Biochemist: Which surface of the target does the binder cover?

Structural biologist: A mostly helical face of an Hpt domain protein from Acaryochloris, where hydrophobic side chains lie among acidic residues and histidines. Two binder helices rest against it. All structures and binding effects here are computed predictions, not laboratory measurements.

Biochemist: The target sequence is: MNSWPSITPISIDRTLLHEYSDGDRNFEQELLHLFVDDTQQHLANLKAAISDQNFDIATREAHHIKGASAHVGAVAMFAIAAEIETLIKQKSTSPSLPLLSQLETAYQDVIGMTEQWDQESTTLS

The starting binder, a 77-residue minibinder, is: MSKKEKIIRYFLKLAIIYRKVKKRKKKAGKKGAKYLEPLLEYIKEVMKEKIEEFEELFGDEEDDDIDLKDEFDAVVN

The predicted pose of the binder on its target:
Amino acid sequence: MNSWPSITPISIDRTLLHEYSDGDRNFEQELLHLFVDDTQQHLANLKAAISDQNFDIATREAHHIKGASAHVGAVAMFAIAAEIETLIKQKSTSPSLPLLSQLETAYQDVIGMTEQWDQESTTLS
Amino acid sequence: MSKKEKIIRYFLKLAIIYRKVKKRKKKAGKKGAKYLEPLLEYIKEVMKEKIEEFEELFGDEEDDDIDLKDEFDAVVN
């Protein structure tokens, strides 16, 4: 039973980051910023590859975003990227366009959460 | 800041993060080390991508002050 797309509203699972960081807040923020910066380029590459129907590049980019999302606990992005990767492997670009839009929205949610986290750290410090 | 400097700065930031994760892996128990290994591989992949981008854009320039491949080897070894 796949419960992620229908039940998981959170952008980042902070429990995973805390486990990696042993509570080191600056380290958690560094990992999130790495993910946000890295994903900006790969998301742009994925969009271009889908538009160009370059399936090899699109598969690679979707796979990268899926893996990166898993490492930082971006559960919504992980699920969406995994579904896009599956569709692209079937050489099916038209059904992937609504998911690409959802992925972009989930990415913006992660950016917003990262910015909120930065503000909370400044205020509490 | 030039695009060349931006790529170099970003690569060096990745190197710092890689070293931090590597230290945490050494301190972690067996379970924690297992989860940190994929994170190291992820950061290494991003570092390699920046090396490729740098060489594609600036590989013909002989006035480079830093060798990103040498820095990569120093960091991951």

Binder I43, on the second helix, packs against target L34. Does I43M push affinity up or down?

Structural biologist: Down, by prediction, and the binder has no reliable placement. Flexible methionine may fill this spot less well than branched isoleucine.

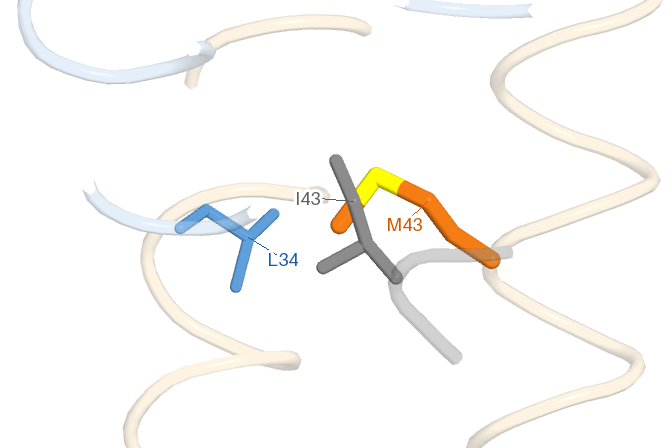
I43M beside target L34, with the old side chain gray, the new one orange and target residues blue. Only one of the repeated predictions is pictured each time, with dashes for its possible hydrogen bonds; a bond that most other predictions lack is treated as absent in the text.

Biochemist: Binder E45 hydrogen-bonds to target H64, and binder V46 rests on target D38. Is E45T/V46N a gain, a loss or neutral?

Structural biologist: A predicted loss, with the docking uncertain. Both new residues tend to favor helices less than glutamate does, but either could be responsible.

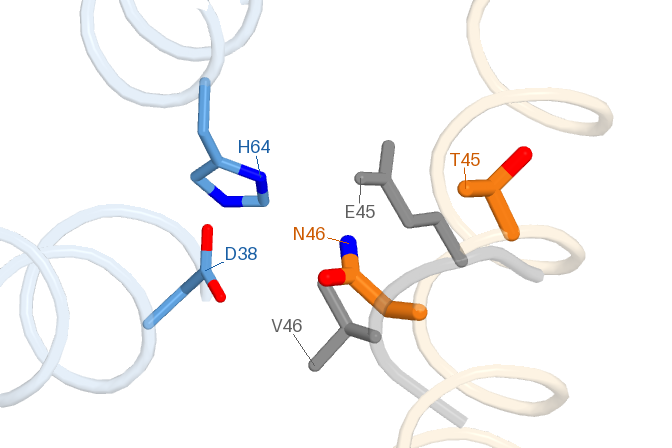
E45T/V46N with target D38 and H64.

Biochemist: On the first helix, L14 touches target L34, while K20 lies against target F27 and E30, forming a salt bridge with the latter. Is L14I/K20L harmful or helpful?

Structural biologist: Neither, in the model, so the starting design remains the current lead. I14 keeps target L34, and L20 keeps only target F27. The salt bridge seems dispensable, unless something compensates.

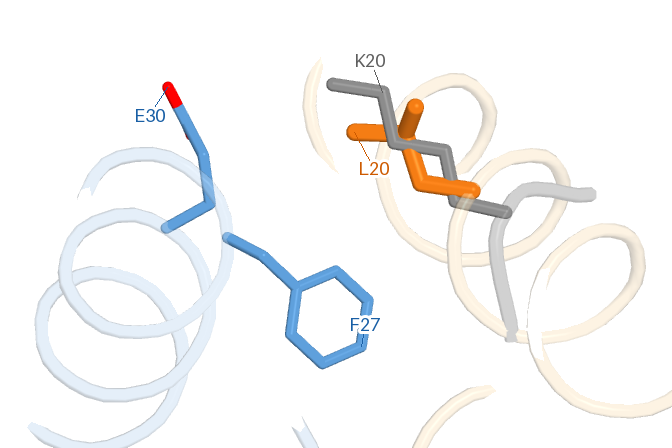
K20L with target F27 and E30.

Biochemist: With L14T alone, replacing that leucine against target L34, does the binder hold on more tightly?

Structural biologist: The prediction says yes, and this becomes the current lead. Threonine touches the same residue, so the contacts don't explain it. A smaller side chain may let the helix settle better.

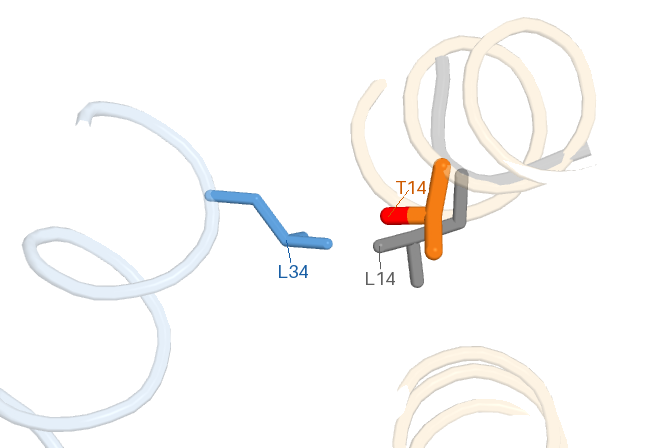
L14T beside target L34.

Biochemist: Binder L39 packs against target Y20 and L31. Binder E49 hydrogen-bonds to target H42 but sits near the like-charged target D38. Which way, if any, does L39I/E49R move binding?

Structural biologist: Downward, as computed. I39 trades target L31 for H71, and R49 merely leans on target H42. The lost packing or hydrogen bond may outweigh relief from charge repulsion.

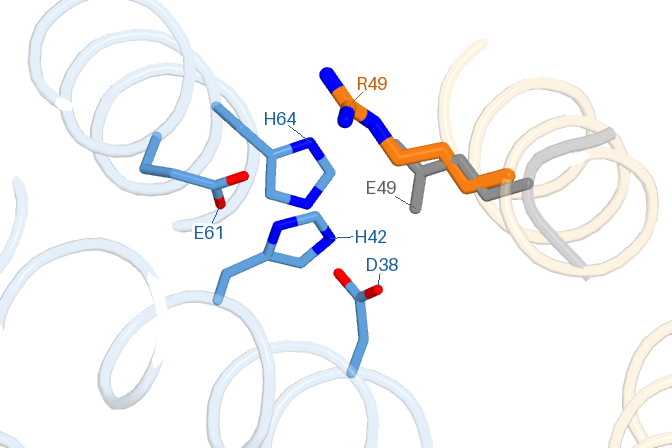
E49R with target D38, H42, E61 and H64.

Biochemist: Binder Y42 hydrogen-bonds to target D38 and nestles against it and target A68 and H71. Does Y42R gain or lose affinity?

Structural biologist: It loses a great deal of predicted affinity, and no dependable pose emerges. Arginine could pair with aspartate in principle, but this site probably needs an aromatic ring.

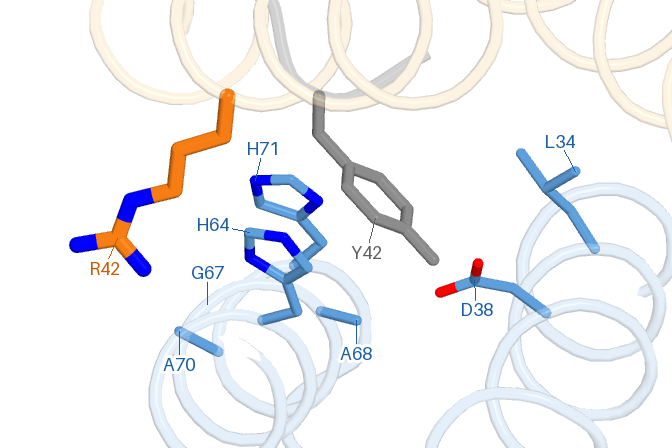
Y42R with nearby target residues including D38, A68 and H71.

Biochemist: Binder I17 contacts target E30 and L34, while binder E45 now only grazes target H64. Does I17R/E45S take affinity up or down?

Structural biologist: Down, in the prediction. R17 keeps only target L34, S45 has no lasting partner, and binder T14 comes off target L34. A charge may disturb this hydrophobic cluster, though serine could contribute.

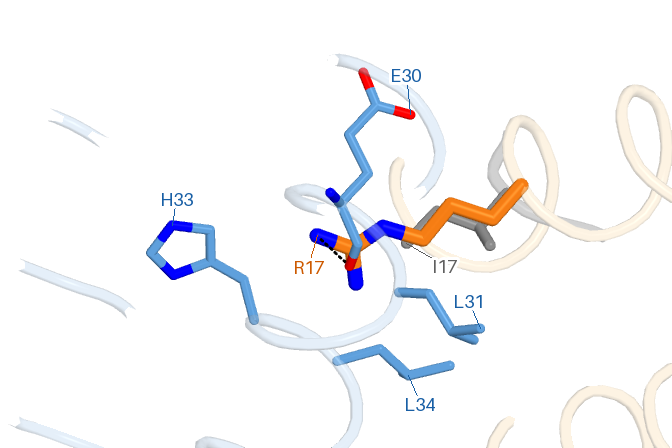
I17R with target E30, L31, H33 and L34.

Biochemist: Binder L36 rests on target Y20. How would you label L36R: gain, loss or neutral?

Structural biologist: Neutral, by prediction, and it isn't kept. Arginine still packs there and hydrogen-bonds to the backbone of target E19 and Y20. Those bonds may only repay the cost of displacing water.

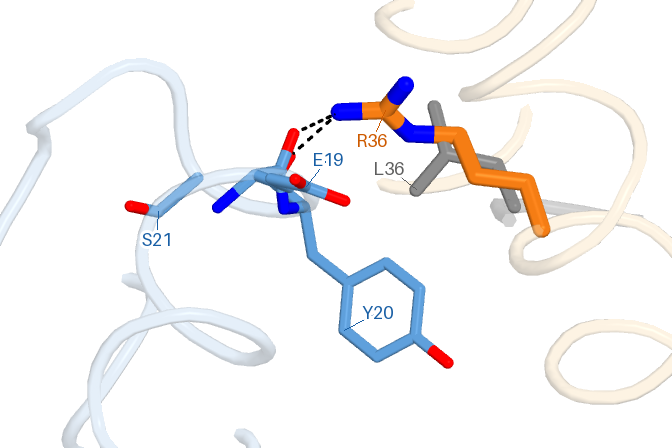
L36R with target E19, Y20 and S21.

Biochemist: Binder K20 and V21 both touch target F27, and the lysine pairs with target E30. Does K20N/V21I harm or help?

Structural biologist: It is expected to harm. Both keep target F27, but the salt bridge goes. Since L14I/K20L tolerated that loss, I suspect asparagine's poor helix preference or isoleucine's bulk.

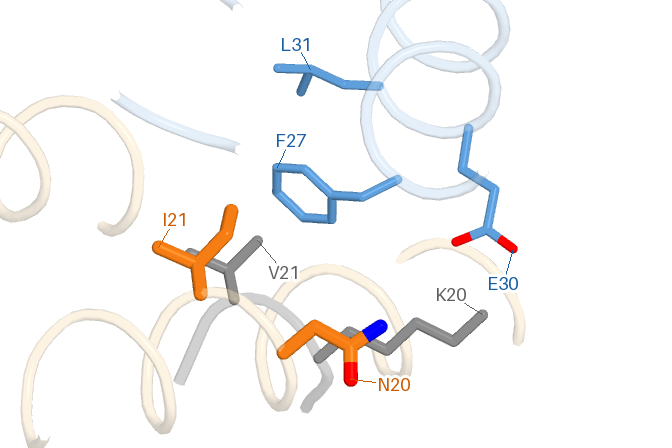
K20N/V21I with target F27, E30 and L31.

Biochemist: And V21A, at that same contact with target F27? Is the grip tighter?

Structural biologist: Seemingly yes, in the model, and it joins L14T in the current lead. Alanine still reaches the ring. It favors helices and may allow a closer approach.

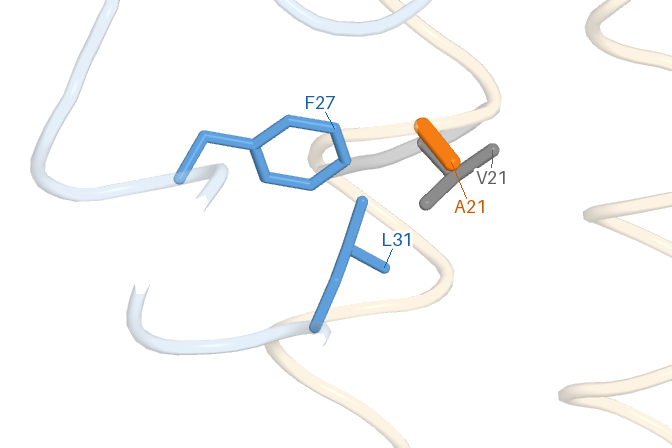
V21A with target F27 and L31.

Biochemist: On the second helix, G32 has no stable target contact, and P38 just brushes target H71. Where does G32V/P38G move binding?

Structural biologist: Upward, as predicted, and both are carried forward. V32 packs on target E19, which binder Y35 leaves, and binder R24 leaves target F27. G38 still only skims target H71. New packing or removing a helical proline could explain it.

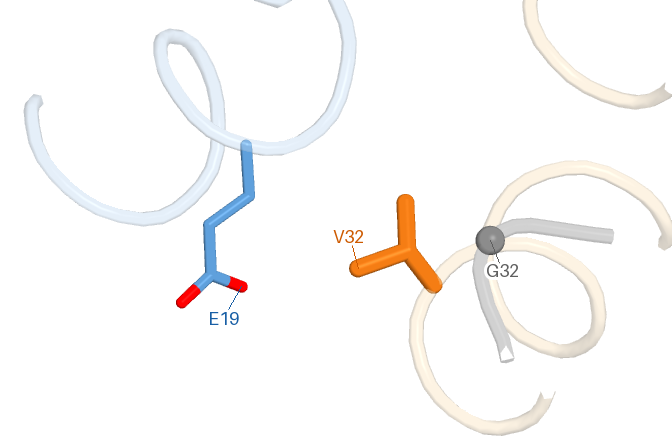
G32V beside target E19.

Biochemist: Binder L36 sits on target Y20, and binder V46 on target D38. Does L36F/V46N gain or lose against the current lead?

Structural biologist: It loses heavily in the prediction, with no trustworthy arrangement. Phenylalanine may crowd the site. V46N has now appeared in two weaker variants, but never alone.

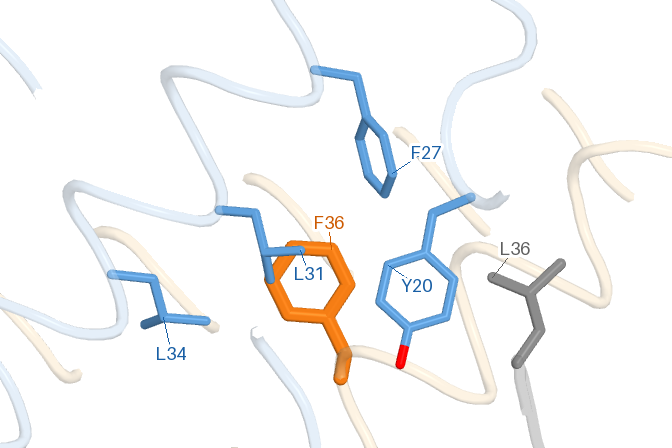
L36F laid onto the earlier design's pose, with target Y20, F27, L31 and L34.

Biochemist: L36 touches target Y20, and binder L39 now spans target Y20, L31 and H71. Up or down for L36M/L39H?

Structural biologist: Far down, computationally, and the binding mode is unresolved. Since position 36 tolerates arginine, I suspect polar histidine in leucine's hydrophobic seat, though the pair isn't separated.

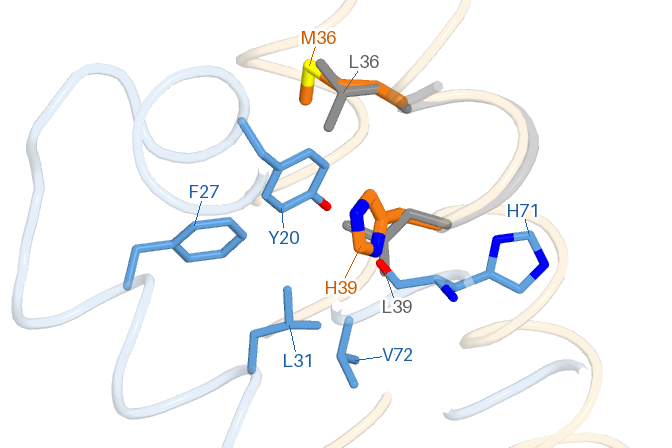
L36M/L39H with target Y20, F27, L31, H71 and V72.

Biochemist: Y42W/I43A replaces the tyrosine against target D38, A68 and H71, and the isoleucine against target L34. Gain, loss or neutral?

Structural biologist: A modelled loss. Tryptophan keeps tyrosine's contacts and adds target L31, L34, F35 and V72. Binder I17 gains target F27, and the binder's G38 backbone bonds to target H71. But A43 loses hold of the target. Extra contacts may not repay that gap, or the larger ring may strain the fit.

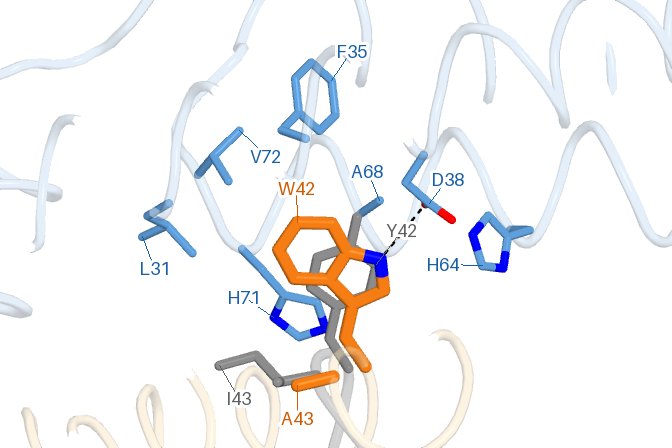
Y42W/I43A with target residues including L31, F35, D38 and H71.

Biochemist: Y42P/E45I changes that same tyrosine and a glutamate that currently has no steady partner. Harmful or helpful?

Structural biologist: Very harmful, the model suggests, and it cannot place the binder with confidence. Proline removes the ring and its hydrogen bond and probably distorts the helix. Isoleucine's share is unknown.

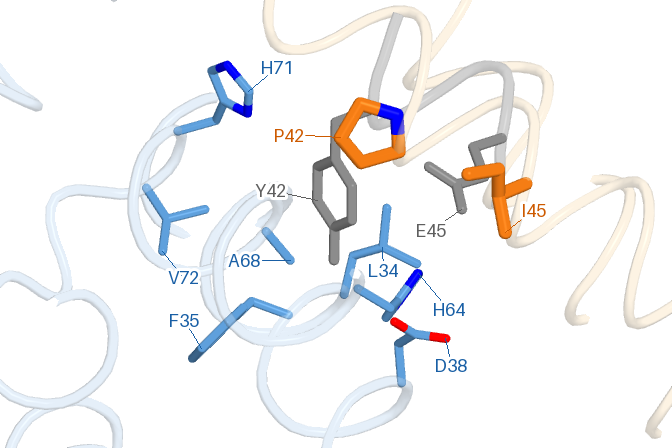
Y42P/E45I with target residues including D38, H64, A68 and H71.

Biochemist: Binder R24 now lightly touches target Y20 and S21, and binder E49 still bonds to target H42 near D38. Does R24I/E49T hold more tightly?

Structural biologist: Seemingly not; its predicted grip loosens. I24 packs on target S21, D22 and F27, and binder K27 pairs with target D22. However, T49 loses contact, binder V32 leaves target E19, and binder L39 shifts from target Y20 to F27. As with L39I/E49R, the lost histidine bond may matter.

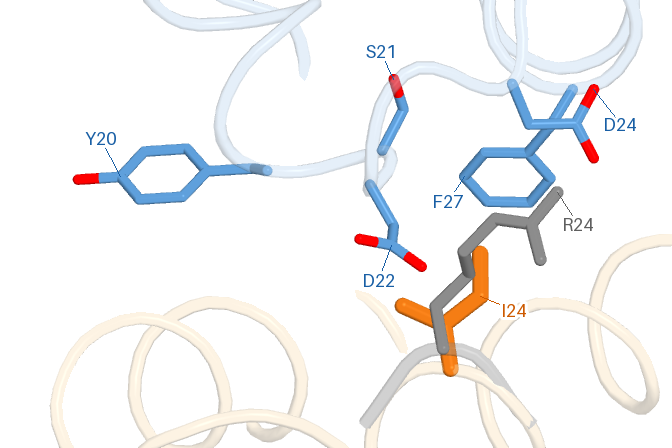
R24I with target Y20, S21, D22, D24 and F27.

Biochemist: Binder D63 lies in a loop with no regular target contact. In what direction does D63P move binding?

Structural biologist: Predicted binding stays put, and the current lead stands. Proline doesn't engage the target either, so this position is probably too remote to matter.

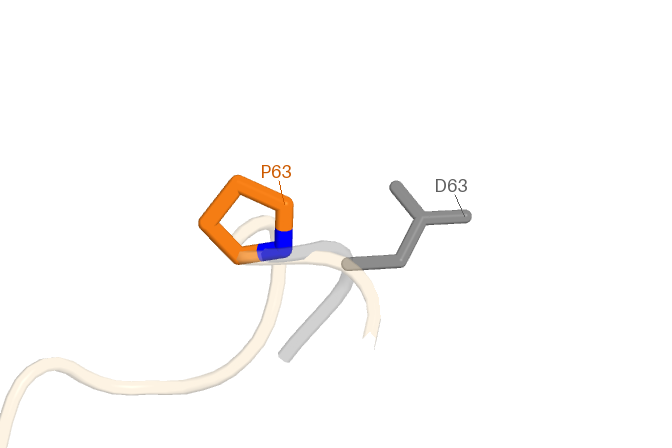
D63P, with no target residue close enough to draw.

Biochemist: On the second helix, K34 makes no sustained target contact, and Y35 lies against target L16 and Y20. Does K34E/Y35K gain or lose affinity?

Structural biologist: It gains predicted affinity and becomes the current lead. K35 forms a salt bridge with target E19, binder I17 picks up target F27, and E34 stays unengaged. The charge pair is a plausible cause, though it isn't isolated.

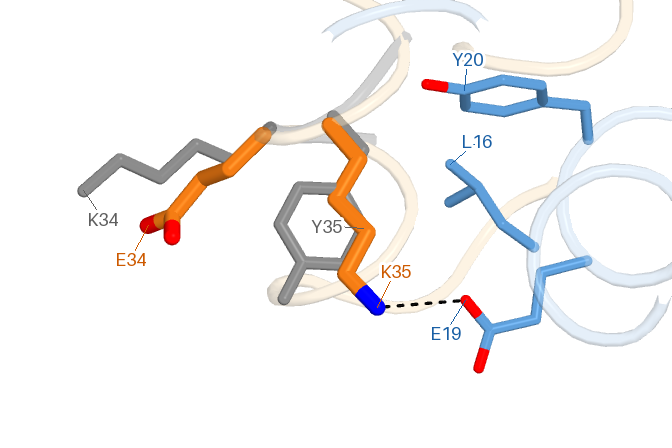
K34E/Y35K with target L16, E19 and Y20.

Biochemist: Which design comes out best overall?

Structural biologist: That one, carrying L14T/V21A/G32V/K34E/Y35K/P38G. It is predicted to bind far better than the start, with a confidently modelled interface.

Its sequence is: MSKKEKIIRYFLKTAIIYRKAKKRKKKAGKKVAEKLEGLLEYIKEVMKEKIEEFEELFGDEEDDDIDLKDEFDAVVN

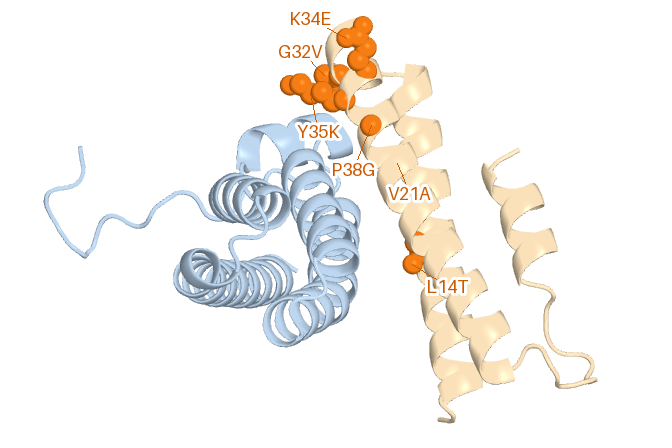
The final complex, with the target pale blue, the binder pale orange and side chains that differ from the start as orange spheres.

Biochemist: So what does this target want from a binder?

Structural biologist: The predictions favor hydrophobic cover over target Y20, F27, L31 and L34, supplied by binder I17, L36, L39 and I43, with small residues at binder positions 14 and 21. They favor tyrosine at binder position 42, bonding to target D38 and packing against target A68, H71 and V72, with binder Y10 and V46 also meeting the target around D38.

At the acidic rim, binder K20, R24 and K35 pair with target E30, D24 and E19 respectively, though the first pairing looks optional. Binder V32 adds packing on target E19, and binder E49 seems worth keeping for target H42.

The predictions argue most directly against arginine at binder position 42 and methionine at 43. Paired substitutions also cast suspicion on proline at 42, arginine at 17, histidine at 39 and asparagine at 46. Extra contacts alone don't guarantee better predicted binding.